The target is a protein from Caulobacter henricii annotated as containing an antitoxin Xre/MbcA/ParS-like toxin-binding domain, and the sequence used here may cover only part of it.

Target sequence: MRTMSRCMNADLDQAHDAELLLASGRALSGSELASTVQQIADRSGDILGSKEHAYTWLQSHLIPAFGGKTAQQIIAQGWGQAILDYLDELRYGGRG

The binder is a 124-residue nanobody (VHH). Starting sequence: QVQLQESGGGLVQAGGSLRLSCAASGRTYSTYVMGWFRQAPGKEREFVAAVNLIGGETYYADSVKGRFTISRDNAKNTVFLQMNSLKPEDTAVYYCAGRTGYSITSTAEEYDYWGKGTQVTVSS

In silico complex, binder last:
């Protein structure tokens, strides 16, 4: 989902859609990384407590399954799809 | 869909070395573990080595520890198996395999994608 607040112009910045960027497998940095992390945080509040908690988690929580890296580090390396899949497993595995 | 293509197999003298390559193509962004299995005639397929592409963790079968090294080139979606100090017992078809799960496993049934294999023959 596009977010107007993180893109200078949402209609002209469609190449920064987080899901499309993550599916590309490309390493991210700078504004693309920051925007992608924020978009994931905005959609993850349901399982990480709030959008604010999700943002902090993505930036700071060390994930043992990914070699002790944070989600932001994994996203930056081009492995952001793994973060989406991890969060999806939390949604389904945590319901029981 | 992910396709895996092995290369680098061949005939080598005992004590020699070979380097196998596995190139991944397609929707590789969700393949988090890649590894190698091998199968000799009349034997069951056995795990050789694997690497977690995200965190870099590696794991080796006991029979190859210290002789084989798995590595990766993330920019090319390629995994390598450096095989040193080869023995006739290493003769087998070597298969590249990919897994969408996060953890390394030696269980072949847990791997989702498979290459066609490359023959390695170690002569005495």
């Amino acid at each position: 989902m596009r977010t107007m607040s993180r893109c200078m112009n949402a209609d002209l910045d469609q190449a920064h859609d987080a899901e499309l960027l993550l599916a590309s497998g490309r390493a991210l940095s700078g504004s693309e990384l920051a925007s992608t992390v924020q978009q994931i945080a905005d959609r993850s509040g349901d399982i990480l407590g709030s959008k604010e908690h999700a943002y902090t988690w993505l930036q700071s929580h060390l994930i043992p399954a990914f070699g002790g890296k944070t989600a932001q580090q994994i996203i930056a390396q081009g492995w952001g799809q793994a973060i989406l899949d991890y969060l999806d497993e939390l949604r389904y595995g945590g319901r029981g | 869909q992910v396709q895996l293509q092995e290369s680098g197999g061949g005939l080598v003298q005992a004590g020699g070395s070979l380097r196998l390559s596995c190139a991944a193509s397609g929707r590789t962004y969700s393949t988090y573990v890649m590894g190698w299995f091998r199968q000799a005639p009349g034997k069951e397929r056995e795990f050789v080595a694997a690497v977690n592409l995200i965190g870099g963790e590696t794991y080796y079968a006991d029979s190859v520890k210290g002789r084989f090294t798995i590595s990766r080139d993330n920019a090319k979606n390629t995994v390598f198996l450096q095989m040193n100090s080869l023995k006739p017992e290493d003769t087998a078809v070597y298969y590249c395999a990919g897994r969408t799960g996060y953890s390394i496993t030696s269980t072949a049934e847990e791997y989702d994608y498979w290459g066609k294999g490359t023959q390695v023959t170690v002569s005495s």

The site on the target combines helical residues (L22, A23, I74, W79, Q81, A82, D85, Y86 and E89) with loop residues (G25, A65, F66, G67 and K69). The starting nanobody meets it through Y29 and Y32 in CDR1, L53 and I54 in CDR2, and Y102 in CDR3, numbered sequentially along the chain rather than by an antibody scheme.

All statements about binding rest on computed assessments of predicted structures, and nothing here is measured. Each design makes one edit to the baseline, the best design up to that point, and is compared with it.

## Design 1: T31→I

With T31→I in CDR1, the nanobody is expected to be a weaker binder. The original threonine only grazes the target's W79, and the isoleucine variant cannot be placed reliably on the target. So light a contact does not explain the loss. The edit is dropped.

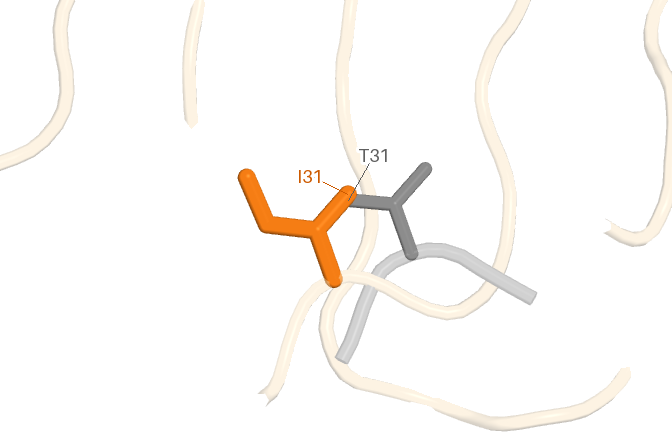
Close-up of T31→I, with the old side chain in gray and the new one in orange; target residues, blue in these close-ups, are too distant to appear here. In every panel, a dashed line is a polar contact in that particular model; the text follows the consensus of the predictions, so the two can differ.

## Design 2: L53→T

L53→T in CDR2 gives what is expected to be a much weaker binder. L53 lies against the target's W79 and hydrogen-bonds to it through its own backbone, whereas the variant has no dependable predicted arrangement. Threonine is shorter and more polar, so it probably covers the tryptophan ring less well. Leucine stays.

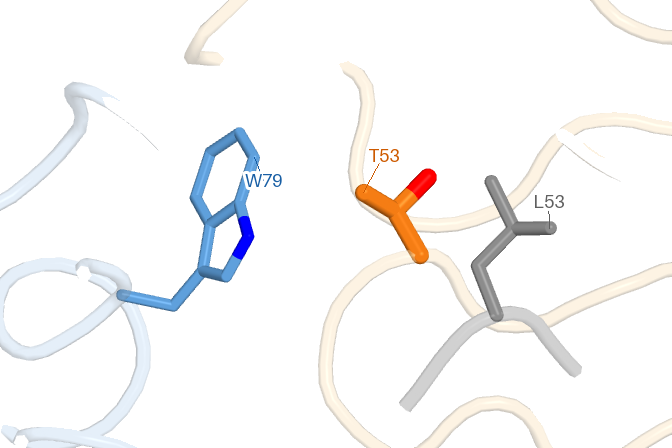
L53→T beside target residue W79.

## Design 3: S30→Q

The CDR1 edit S30→Q is expected to make a stronger binder. Serine hardly reaches the target's Q81, while glutamine rests against it and adds a hydrogen bond to the target's D85. The extra length appears to bring a hydrogen-bond donor within range of the carboxylate. This design becomes the baseline.

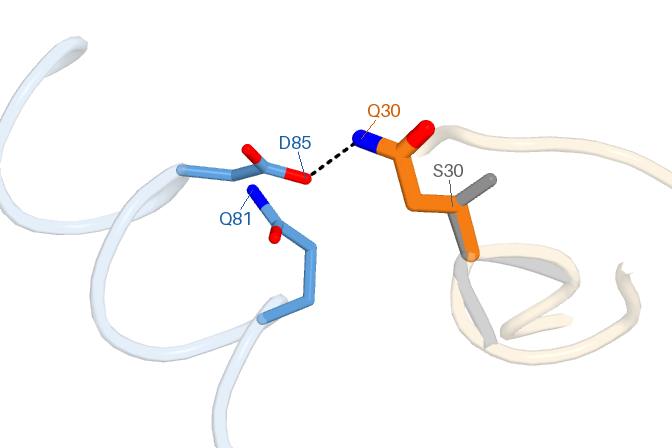
S30→Q with target residues Q81 and D85.

## Design 4: Y102→G

A much weaker binder is expected from Y102→G in CDR3. In the baseline, the tyrosine sits against the target's F66, Y86 and E89. Glycine leaves the placement of the nanobody uncertain, plausibly because it removes the whole ring from this partly aromatic surface and makes the loop more flexible. Y102 is retained.

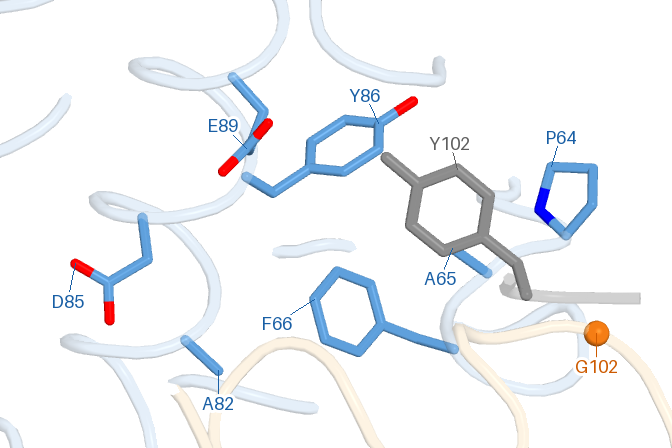
Y102→G among target residues including F66, D85, Y86 and E89.

## Design 5: I54→M

After I54→M in CDR2, the design is expected to be a far weaker binder. I54 nestles against the target's F66, I74 and W79, and its backbone hydrogen-bonds to the target's K69. No trustworthy complex is predicted with methionine. Both side chains are hydrophobic, which suggests that the compact, branched shape of isoleucine matters as well. The baseline is unchanged.

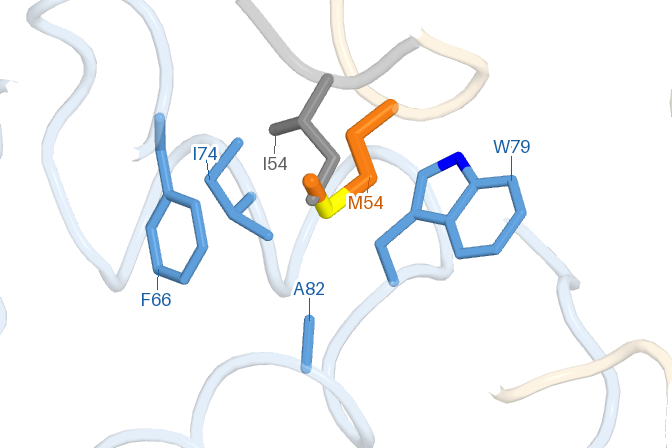
I54→M with target residues F66, I74, W79 and A82.

## Design 6: Y32→E

Y32→E in CDR1 is expected to yield a much weaker binder. The tyrosine contacts the target's W79 and A82, and hydrogen-bonds to D85 and to the backbone of Q81 and A82. The variant's position on the target is unresolved. Losing the ring is a likely cause, and a negative charge near D85 may add to the cost. The edit is not kept.

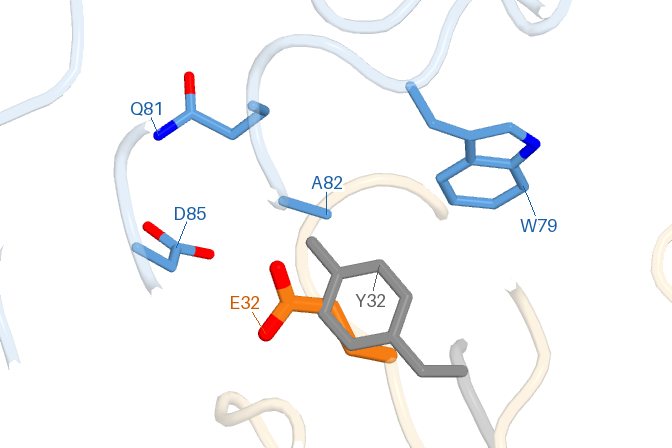
Y32→E with target residues W79, Q81, A82 and D85.

## Design 7: N52→Q

The nanobody carrying N52→Q in CDR2 is expected to be a stronger binder. Asparagine only brushes the target's A65, but glutamine forms a hydrogen bond to that residue's backbone. One added methylene seems enough to deliver the same amide group to the target loop. The baseline now carries Q30 and Q52.

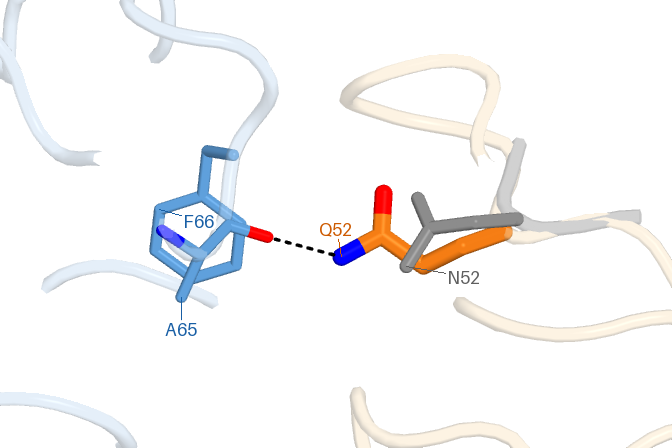
N52→Q beside target residues A65 and F66.

## Design 8: G55→Y

G55→Y in CDR2 leaves a design that is expected to be a far weaker binder. The glycine makes only faint contact with the target's F66 and G67, and the tyrosine variant finds no well-defined position. There may be too little room for a ring beside this target loop, or CDR2 may need a backbone conformation that glycine adopts most easily. Glycine remains.

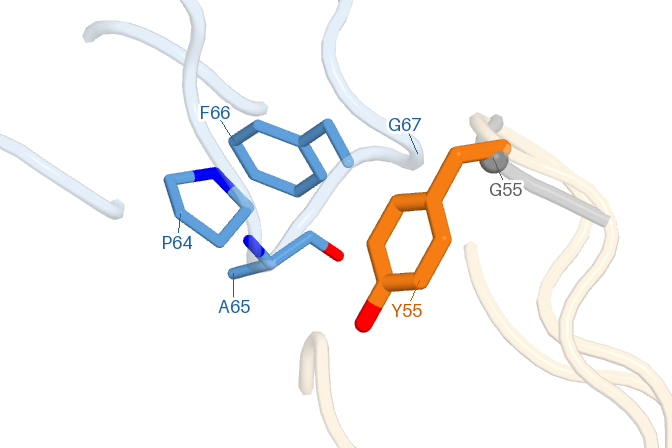
G55→Y, overlaid on the baseline's pose, with target residues P64, A65, F66 and G67.

## Design 9: Y102→F

The conservative CDR3 edit Y102→F is expected to give a weaker binder. In the current baseline, Y102 lies against the target's F66, Y86 and E89 and also hydrogen-bonds to E89. Phenylalanine keeps the nonpolar contacts and extends them to A82 and D85, but it lacks the hydroxyl and loses the hydrogen bond. The ring thus seems sufficient to seat the loop, with the hydroxyl adding a useful polar contact. Tyrosine is kept.

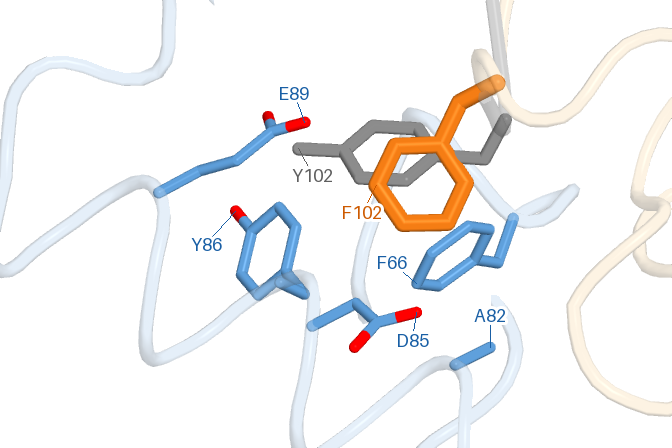
Y102→F with target residues F66, A82, D85, Y86 and E89.

## Design 10: Y102→K

With Y102→K, the expectation is a much weaker binder. The tyrosine's contacts with the target's F66, Y86 and E89 give way to an uncertain complex. Lysine could in principle pair with E89, but its flexible, charged side chain is probably a poor substitute for a flat ring next to F66 and Y86. The baseline stands.

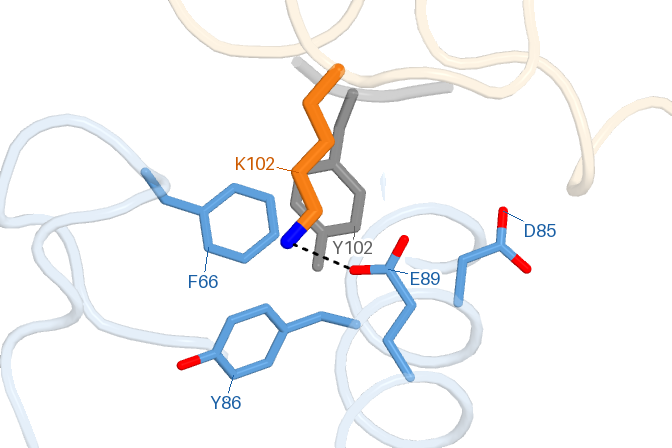
Y102→K with target residues F66, D85, Y86 and E89.

## Design 11: Y32→N

Y32→N in CDR1 is expected to produce a far weaker binder. Y32 here rests against the target's W79, A82 and D85 while hydrogen-bonding to D85 and the backbone of Q81 and A82. The asparagine variant is not positioned with any certainty. Because asparagine is neutral, repulsion cannot be the whole story at this position, and the size and reach of tyrosine look important. The edit is discarded.

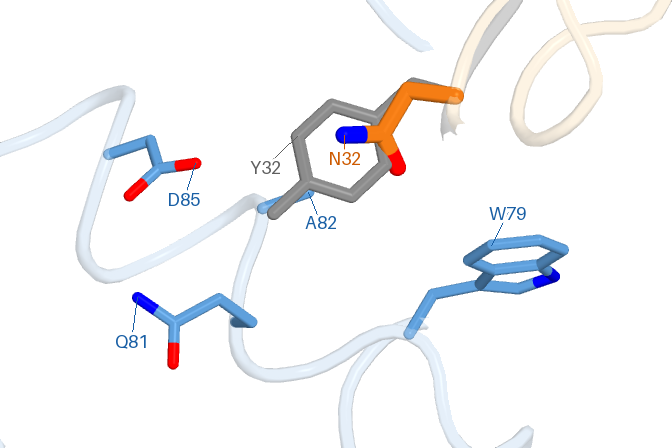
Y32→N, overlaid on the baseline's pose, with target residues W79, Q81, A82 and D85.

## Design 12: I54→L

The design with I54→L in CDR2 is expected to be a much weaker binder. Isoleucine fits against the target's F66, I74 and W79, but its isomer yields no reliable complex. The two differ only in where the side chain branches. As with methionine, this points to a need for a particular shape, perhaps one that also holds the binder's backbone in place for its hydrogen bond to the target's K69. I54 is retained.

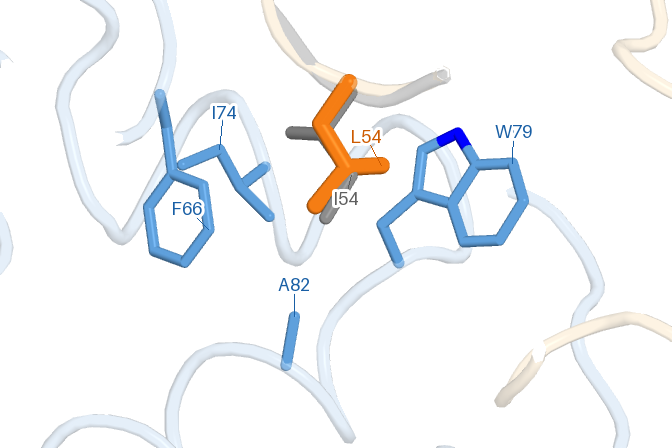
I54→L, overlaid on the baseline's pose, with target residues F66, I74, W79 and A82.

## Design 13: I54→D

A far weaker binder is expected when the edit is I54→D. The contacts of isoleucine with the target's F66, I74 and W79 have no dependable counterpart in the variant. Aspartate lacks the shape of isoleucine and would put a charge against a hydrophobic patch, a cost that the target's nearby K69 apparently does not offset. The baseline does not change.

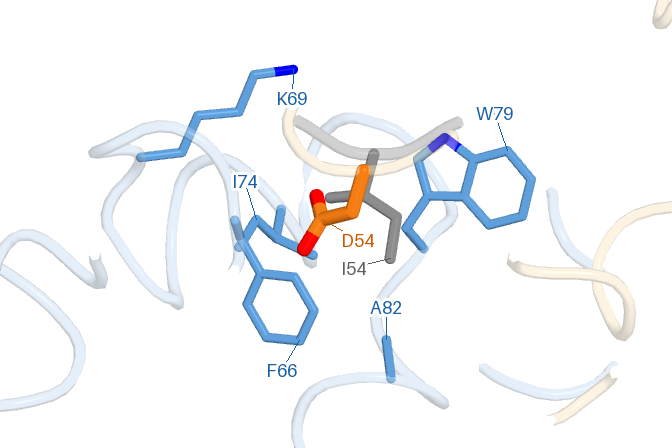
I54→D, overlaid on the baseline's pose, with target residues F66, K69, I74, W79 and A82.

## Design 14: Y32→K

Y32→K in CDR1 is expected to make the nanobody a much weaker binder. The variant has no settled placement, although lysine's charge complements the target's D85. With acidic, neutral and basic replacements all faring poorly, the likely requirement is tyrosine's combination of a ring against W79 and A82 and hydrogen bonds along the same target helix. Y32 stays.

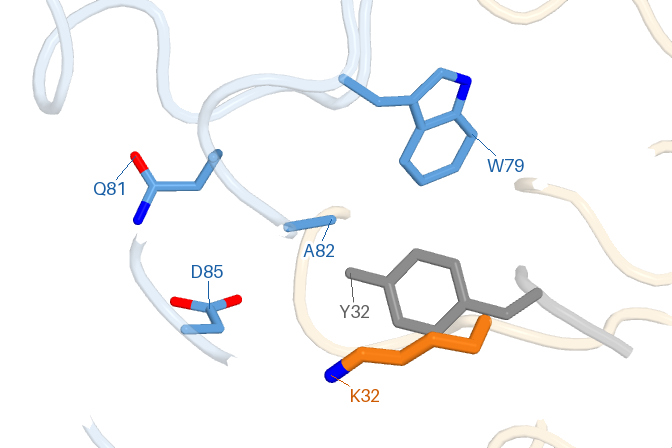
Y32→K with target residues W79, Q81, A82 and D85.

## Design 15: Q52→M

Following Q52→M in CDR2, the design is expected to be a far weaker binder. Q52 hydrogen-bonds to the backbone of the target's A65, and the methionine variant cannot be located reliably on the site. Methionine has similar length but no amide. Together with the earlier asparagine, this suggests that the position needs both reach and a hydrogen-bonding tip. Glutamine is kept.

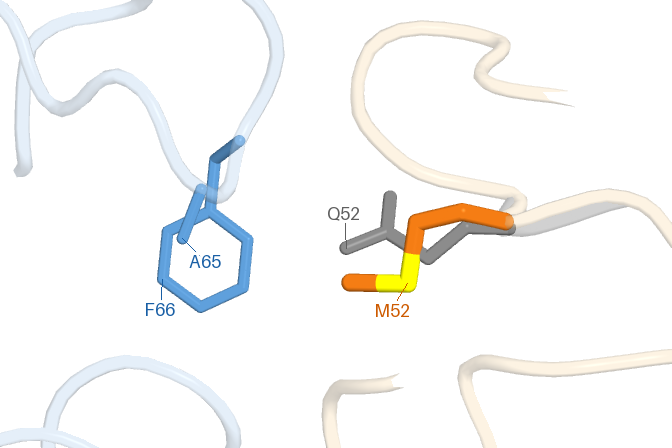
Q52→M, overlaid on the baseline's pose, with target residues A65 and F66.

## Design 16: Q30→R

Q30→R in CDR1 gives what is expected to be a stronger binder. Arginine preserves glutamine's contact with the target's Q81 and turns the hydrogen bond to D85 into a salt bridge. The progression from serine through glutamine to arginine suggests that length gives access to D85 and positive charge improves the pairing. The new baseline carries R30 and Q52.

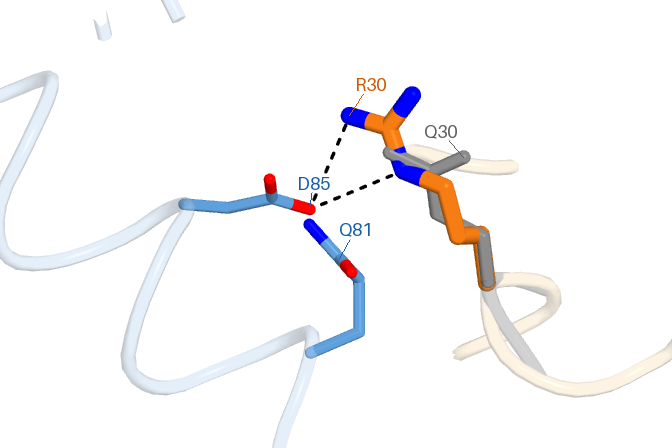
Q30→R with target residues Q81 and D85.

## Design 17: Y102→S

With Y102→S in CDR3, a much weaker binder is expected. Tyrosine lies against the target's F66 and Y86 and hydrogen-bonds to E89, whereas serine only skims these residues and A65.

The nanobody also shifts on the target. Its R30 gains a salt bridge with the target's E19, and its Q52 comes to rest against F66. Meanwhile, Y29 loses contact with the target's Q81, Y32 loses its hydrogen bond to the Q81 backbone, and L53 leaves W79. A hydroxyl without the ring seems unable to anchor CDR3, and the new contacts do not compensate. The edit is dropped.

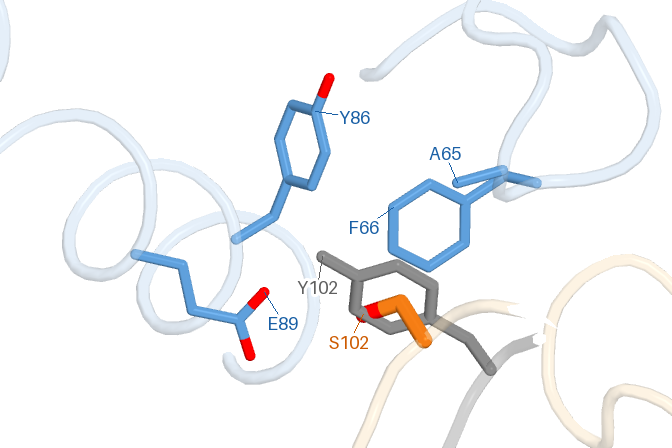
Y102→S with target residues A65, F66, Y86 and E89.

## The best design

Design 16 is the best overall and is expected to be a much stronger binder than the starting nanobody. It differs from the start by S30→R, reached by way of glutamine, and N52→Q.

Final sequence: QVQLQESGGGLVQAGGSLRLSCAASGRTYRTYVMGWFRQAPGKEREFVAAVQLIGGETYYADSVKGRFTISRDNAKNTVFLQMNSLKPEDTAVYYCAGRTGYSITSTAEEYDYWGKGTQVTVSS

Its interface is predicted with confidence. Alongside the contacts described above, the binder's Y29 rests against the target's A23 and Q81. The framework residue R72 lies close to the target's K69, a pairing of like charges whose effect is untested.

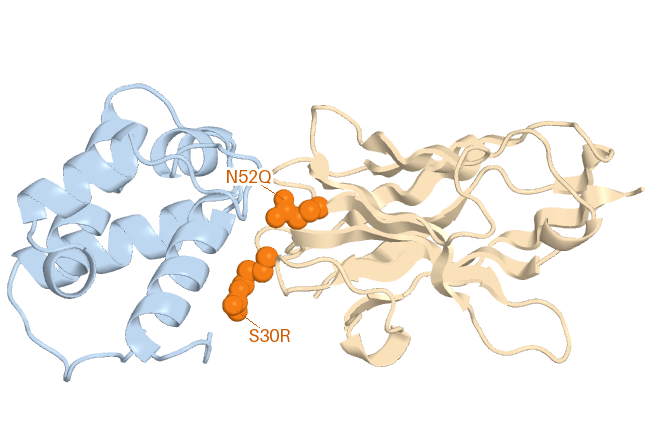
The whole final complex, with the target in pale blue, the binder in pale orange and the side chains that differ from the start as orange spheres.

## What the target wants from a binder

The predictions favor a core of closely fitting aromatic and aliphatic side chains. These are tyrosine at binder position 32 against the target's W79, A82 and D85, leucine at 53 against W79, isoleucine at 54 against F66, I74 and W79, and tyrosine at 102 against F66 and Y86, with its hydroxyl reaching E89. Around this core, they favor longer polar side chains where short ones hardly reach the target: arginine at 30 to pair with D85, and glutamine at 52 to meet the A65 backbone.

The predictions disfavor exchanging Y32 or Y102 for small or charged residues, even when the charge complements a nearby target carboxylate. They also argue against threonine at 53, methionine at 52, and replacing I54, even with a similar hydrophobic residue. Light contact does not by itself mark a position as free to change, since isoleucine at 31 and tyrosine at 55 are both expected to weaken binding.